# Fitting a minibinder to the tail of a cyanobacterial protein

A threonine ended the target chain, and the first two helices of the starting binder met around it. The target was a low-complexity protein from Cyanophyceae, possibly a single domain of it, and the binder was an 83-residue miniprotein.

Target sequence: MDAKEFLQIYRTGRKVFSNAALVGVDLQAIDLHKVDFSHALMSKANLANAKLCRANLTGADLSYANLNSADLHRANLRHANLKGADLRKADLRGADLRGANLSWANLQEALFDGAQMTNANLYNAKT

Starting binder sequence: SGNPMIRWVYSEVMKYDKAGIEPSQEELNTFVQMMVVVAKAAIKKHPEKAKAILKKLEEALKKKLDVKKVKKLAEELKKIVNS

Predicted complex (target, then binder):
């Protein structure tokens, strides 16, 4: 599913895209608040400046995704794969990152107030 | 300003310490792992001090943790990062 196809469906009011195949999709700066991307395949997706506040990203593959300046406030990222993701300036306040793989992620200038980080993998993450 | 990760860790540890609540070993372990990330990032600017605290943090991960030990490590690391 490419970005154009996704947005056509999303704009009808559909919010549930669990297990969706969205590898390398460009959704930068899109308002995706409260979207359900649980277990979605989103490796290398461009989500820079996207509004993902309160999104369900449980178990999503976001490896090497661009999440620079994304709004992830109160997002559910439990067990998400964020390996190598660009999270510079991301808003992770109140996000649930328990069990997430943040190995090799770039977290410079990210905000963490209220985040839950227990058992997150931070091997070679950057701050 | 300052490093957001050590600021967050320190704030969380202080909340537990002030409340007299002992976090789980998993939560304390995560705080120390986050401090390892901060210490590694500090090596370029503060090579001797950052490597010294990194060694302490890695040794702490081999032992049972408590909030007071983690607080002391967080205070030392915060001082290095802010110097």
């Amino acid at each position: 599913m490419d970005a154009k196809e996704f947005l056509q469906i999303y704009r009808t009011g559909r919010k549930v895209f669990s297990n969706a195949a969205l590898v390398g999709v460009d959704l930068q700066a899109i308002d995706l608040h409260k979207v359900d991307f649980s277990h979605a395949l989103m490796s290398k997706a461009n989500l820079a400046n996207a509004k993902l506040c309160r999104a369900n990203l449980t178990g999503a593959d976001l490896s090497y995704a661009n999440l620079n300046s994304a709004d992830l406030h109160r997002a559910n990222l439990r067990h998400a794969n964020l390996k190598g993701a660009d999270l510079r300036k991301a808003d992770l306040r109140g996000a649930d990152l328990r069990g997430a793989n943040l190995s090799w992620a770039n977290l410079q200038e990210a905000l963490f107030d209220g985040a839950q980080m227990t058992n997150a993998n931070l091997y070679n993450a950057k701050t | 300003s300052g490093n957001p990760m050590i600021r967050w860790v320190y704030s969380e540890v202080m909340k537990y310490d002030k409340a007299g609540i002992e976090p789980s070993q998993e939560e304390l372990n995560t705080f120390v792992q986050m401090m390892v990330v901060v210490a590694k990032a500090a090596i370029k600017k503060h090579p001797e001090k950052a490597k010294a605290i990194l060694k302490k943090l890695e040794e702490a991960l081999k032992k049972k943790l408590d909030v007071k030990k983690v607080k002391k490590l967080a205070e030392e690391l915060k001082k290095i990062v802010n110097s």

All structures and effects on binding described here were computed, and none was tested experimentally.

The site lay in the target's closing loops, from Leu107 to that final threonine, Thr127. Residues numbered above 100 therefore belong to the target, and all others to the binder. On helix 1, Met5 and Trp8 lay against Phe112. Along helix 2, Thr30 and Met34 covered Met117, while Val37, Val38 and Ala41 gathered around Thr127. Each mutant was made from the best design so far and compared with it.

## Helix 2, between Thr118 and Thr127

The E26P variant of the binder was predicted to keep its affinity. Glu26, early in helix 2, only grazed the target's Thr118 and Asn119, and proline did the same. The carboxylate apparently contributed little, and proline is often tolerated in the first turn of a helix. With no gain, the substitution was not kept.

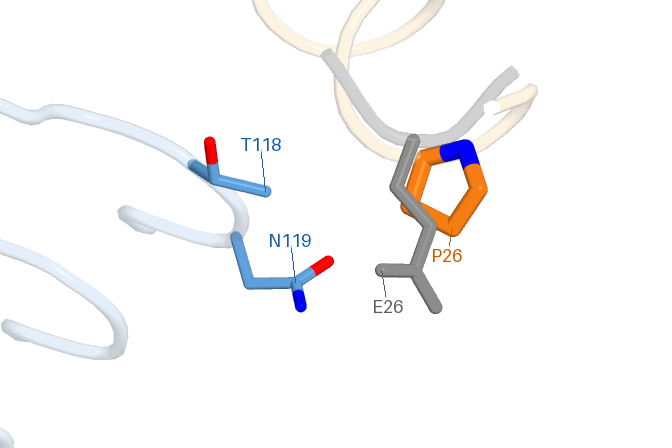
E26P beside target Thr118 and Asn119, with the old side chain in gray, the new one in orange and target residues in blue. In every panel, a dashed line is a polar contact in that particular model; some don't hold up in repeat predictions, and the text doesn't count them.

After E26G, the binder was expected to bind more loosely. Glycine made the same glancing contact with Thr118 and Asn119, so the contacts did not explain the decline. Its flexibility may have weakened the helix with no new interaction here to compensate. Glu26 stayed.

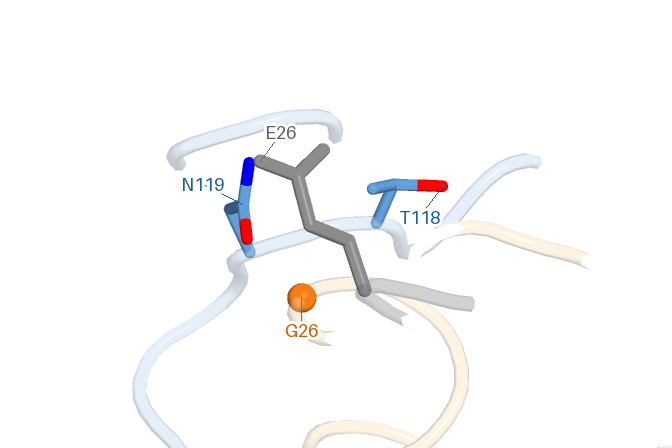
E26G with target Thr118 and Asn119.

V38R sharply diminished predicted affinity. The binder's Val38 had rested against Thr127, and with arginine in its place the binder could no longer be positioned reliably on the target. A long, charged side chain was probably hard to accommodate where a compact, nonpolar one had sat. The substitution was rejected.

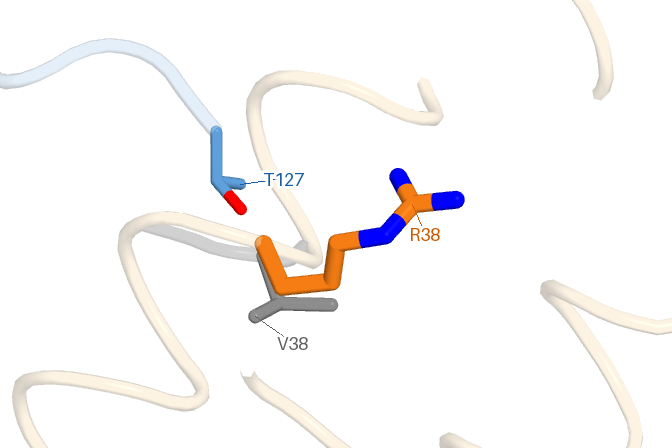
V38R with target Thr127.

The A41S variant kept roughly the same modeled affinity. Serine leaned on Thr127 as alanine had, although the binder's Met5 lost its contact with Leu107. The position seemed to accept a small hydroxyl group without profiting from it, and alanine was retained.

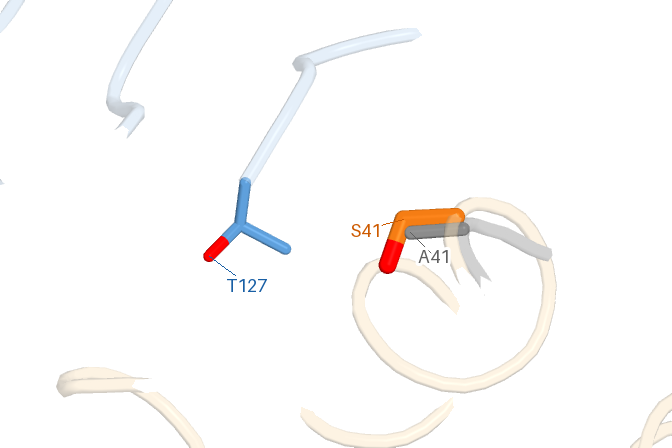
A41S with target Thr127.

After M34W, the binder was predicted to bind far more loosely. Met34 had nestled against the target's Met117 and Leu122, whereas the mutant yielded no dependable model of the complex. Methionine can bend to fit between hydrophobic neighbors, and the broad, rigid indole of tryptophan presumably could not. Met34 remained.

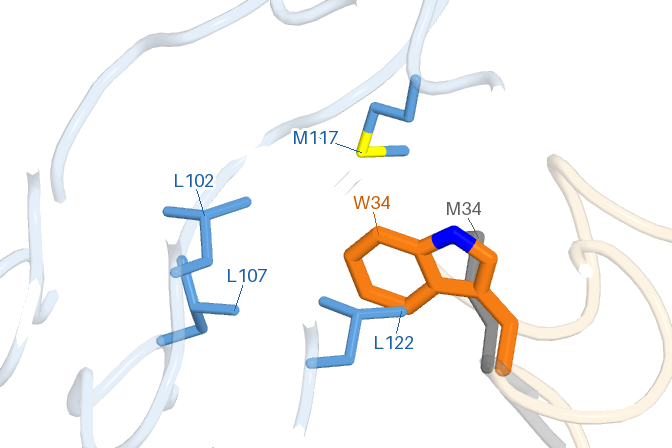
M34W among target Leu102, Leu107, Met117 and Leu122.

T30Y greatly diminished computed affinity. Thr30 had lain against Met117 and Thr118 and formed a hydrogen bond with the backbone of Asn119. With tyrosine there, the binder's placement became uncertain, which suggested that the helix ran too close to the target to admit an aromatic ring. This mutant was also set aside.

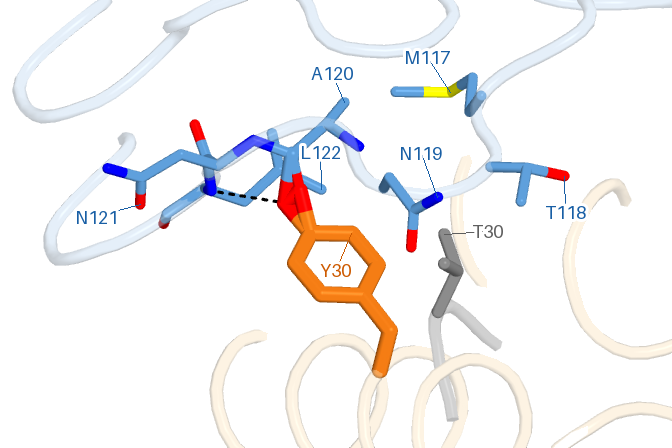
T30Y beside the target segment from Met117 to Leu122.

The E27D variant was predicted to gain affinity. Glu27 had scarcely reached the target's Thr118, but aspartate formed a hydrogen bond with it. The charge was unchanged, so the benefit probably came from geometry: one methylene shorter, aspartate has fewer conformations and could hold its carboxylate nearer the threonine. This mutant became the best design so far.

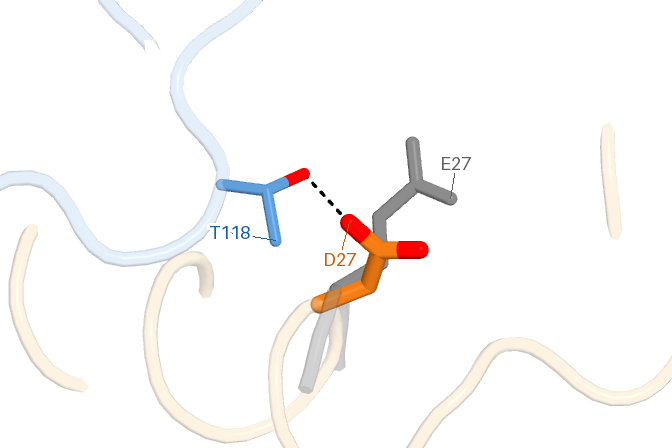
E27D with target Thr118.

## Along the target's exposed backbone

After P4N, the binder was expected to bind more tightly. Pro4, at the start of helix 1, had simply rested on the target's Ala110, while asparagine formed a hydrogen bond with that residue's backbone. Loops often leave peptide groups free to pair, and a short amide side chain can satisfy them in a way that proline's ring cannot. P4N was carried forward with E27D.

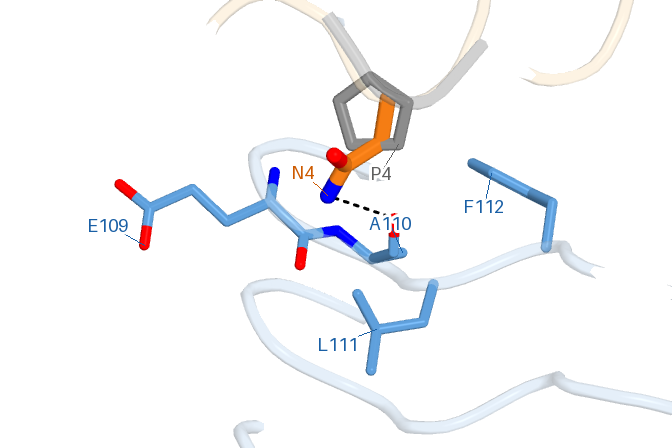
P4N beside target Glu109, Ala110, Leu111 and Phe112.

T30V left predicted affinity essentially intact. Valine has nearly the shape of threonine, with a methyl in place of the hydroxyl. It lay against Met117, Thr118 and Asn119 but gave up the hydrogen bond to the Asn119 backbone. Elsewhere, the binder's Gln33 gained hydrogen bonds to the backbone of Ala120 and Leu122, Arg7 formed a salt bridge with Asp113, and Val38 parted from Thr127. These gains and losses may have balanced, and the substitution was not adopted by itself.

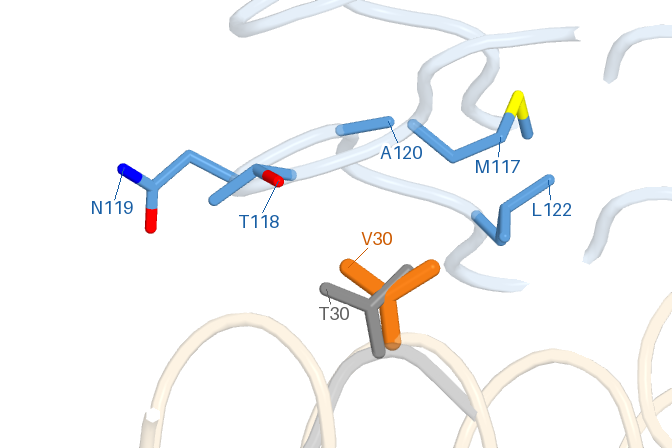
T30V with target Met117, Thr118, Asn119, Ala120 and Leu122.

The variant combining E26G and T30V gained affinity in the calculations. Glu26 had by then been resting against Asn119, and Gly26 replaced that contact with a hydrogen bond between the two backbones. Val30 again lost threonine's hydrogen bond but extended its packing to Ala120. Gln33 bonded to the backbone of Ala120 and Leu122, and Asp27 settled against Thr118, while Trp8 lost contact with Asp113 and Val38 with Thr127.

Removing the side chain at position 26 may have let the two chains approach, with the new backbone bond repaying the cost of glycine. Since T30V alone had been neutral in this background, glycine appeared to add something. Its earlier test had preceded E27D and P4N, however, so its different behavior could not be attributed to valine alone. Both substitutions entered the best design so far.

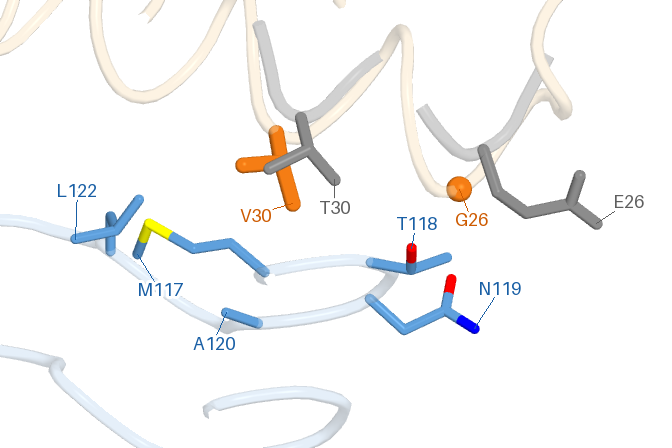
E26G and T30V with target Met117, Thr118, Asn119, Ala120 and Leu122.

## The hydrophobic patch at Phe112 and Met117, and its rim

After M34Y, the binder was predicted to bind much more loosely. Where methionine had fitted against Met117 and Leu122, tyrosine left no trustworthy binding arrangement. Together with the tryptophan mutant, this suggested a space suited to a slender, flexible chain and too tight for a ring. Met34 was kept.

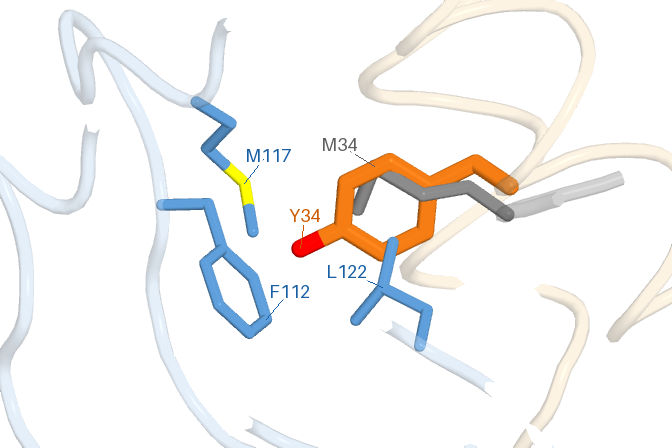
M34Y among target Phe112, Met117 and Leu122.

M5F diminished modeled affinity. Phenylalanine touched the same target residues as methionine, namely Leu107, Phe112 and Thr127, but the binder's Ala41 lost its contact with Thr127. The stiffer ring may have nudged the chain end away from helix 2, so that the same neighbors did not mean an equally good fit. The substitution was dropped.

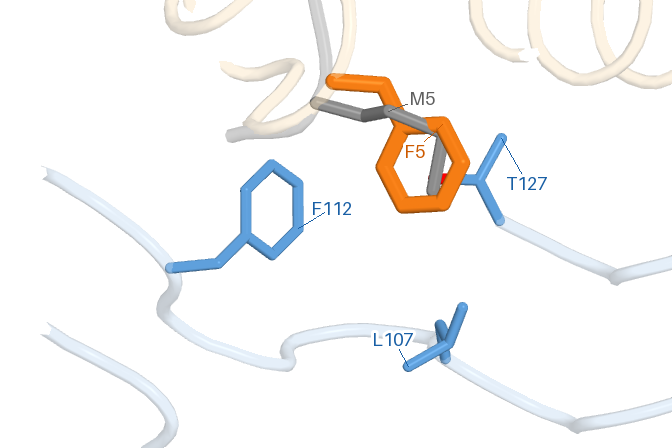
M5F with target Leu107, Phe112 and Thr127.

The W8Y variant was predicted to gain affinity. Trp8 had covered Phe112 and Met117 and formed a hydrogen bond with the Phe112 backbone. Tyrosine preserved the packing on both, added Ala115, and directed its hydrogen bond to the Ala115 backbone instead. The smaller ring with a hydroxyl at its tip probably matched this loop more closely, even though Val30 lost its contacts with Thr118 and Asn119. W8Y joined the best design so far.

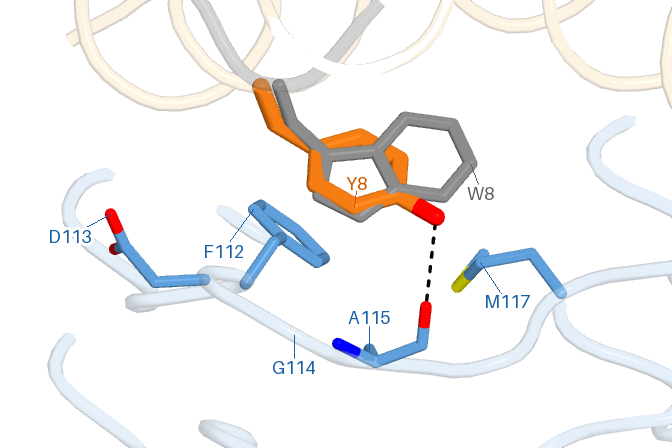
W8Y beside target Phe112, Asp113, Gly114, Ala115 and Met117.

After S1A, the binder was expected to bind much as before. Ser1, in the loop ahead of helix 1, had formed a hydrogen bond to Thr127 through its backbone, while alanine made no persistent contact with the target. A bond from a mobile chain end was probably worth little. Serine stayed.

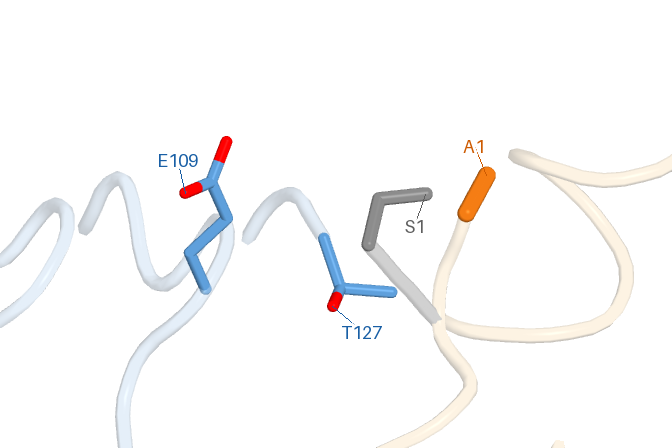
S1A with target Glu109 and Thr127.

N4R and V37L together greatly diminished predicted affinity. Asn4 had been bonded to the backbone of both Glu109 and Ala110, whereas arginine merely lay against Leu111. Val37 had touched Ala125, Lys126 and Thr127, and leucine lost Lys126. The disturbance spread: Met5 left Leu107, Tyr8 left Met117 and Ala41 left Thr127, although Val30 regained Thr118 and Asn119. Lost hydrogen bonds and added bulk were both plausible causes, but neither substitution was tested alone. The pair was discarded.

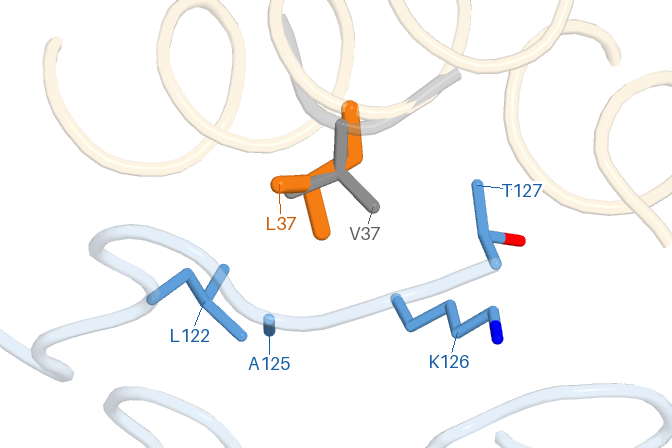
V37L, one substitution of the pair, with target Leu122, Ala125, Lys126 and Thr127.

The variant carrying R7Y and Y8F was predicted to lose affinity. Arg7 had formed a salt bridge with the target's Asp113, and tyrosine found no lasting partner. Phe8 still covered Phe112 and Met117 but, lacking the hydroxyl, lost the hydrogen bond to Ala115 along with its packing there. Met34 also lost a contact with Phe112. Each substitution removed a polar interaction, so the cost could not be assigned to either, and neither was kept.

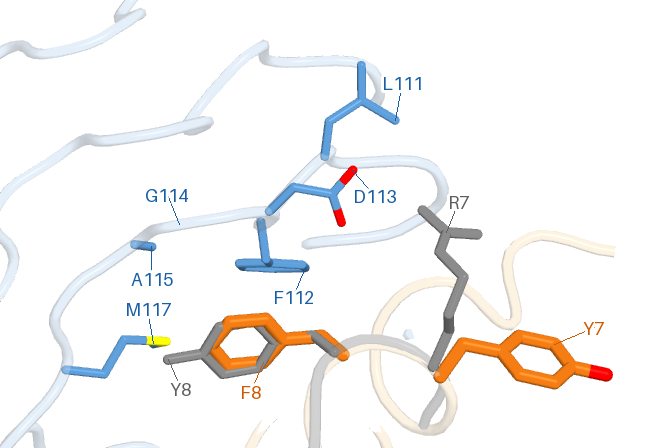
R7Y and Y8F with the target loop from Leu111 to Ala115, and Met117.

## The interface as a whole

The best design overall carried P4N, W8Y, E26G, E27D and T30V. It was predicted to bind far better than the starting design, and its interface was modeled with confidence.

Final binder sequence: SGNNMIRYVYSEVMKYDKAGIEPSQGDLNVFVQMMVVVAKAAIKKHPEKAKAILKKLEEALKKKLDVKKVKKLAEELKKIVNS

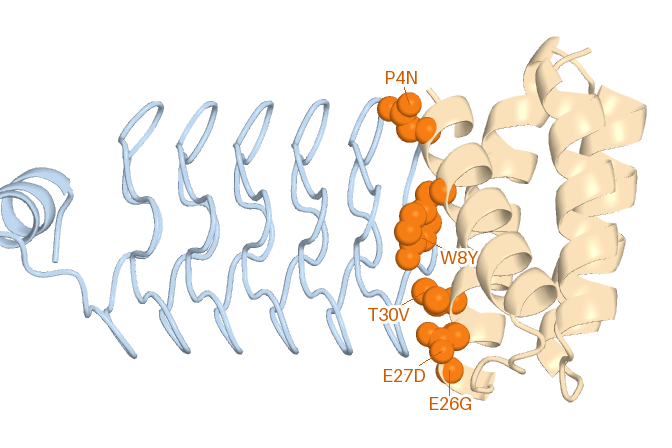
The final complex, with the target in pale blue, the binder in pale orange and the side chains that differ from the start as orange spheres.

The predictions favored a closely fitted hydrophobic center. Flexible methionines at binder positions 5 and 34 covered the target's Leu107, Phe112, Met117 and Leu122. Position 30 suited a small branched side chain against Met117, and compact residues at 37 and 41 lay along the end of the target chain. Position 8 accommodated a ring, with tyrosine preferred for a fit that combined packing with a hydrogen bond to Ala115.

Around this center, the predictions favored polar groups placed to meet the target's loops, especially their backbone: Asn4 at Glu109 and Ala110, Asp27 at Thr118, and Gln33 at Ala120 and Leu122. Arg7 supplied a counter-charge for Asp113, though its value was never isolated. Gly26 was favored only in the setting that included Asn4, Asp27 and Val30, where it paired with the Asn119 backbone. The predictions argued against aromatic rings at positions 5, 30 and 34, against arginine at 38, and against paired changes that removed the polar contacts of helix 1.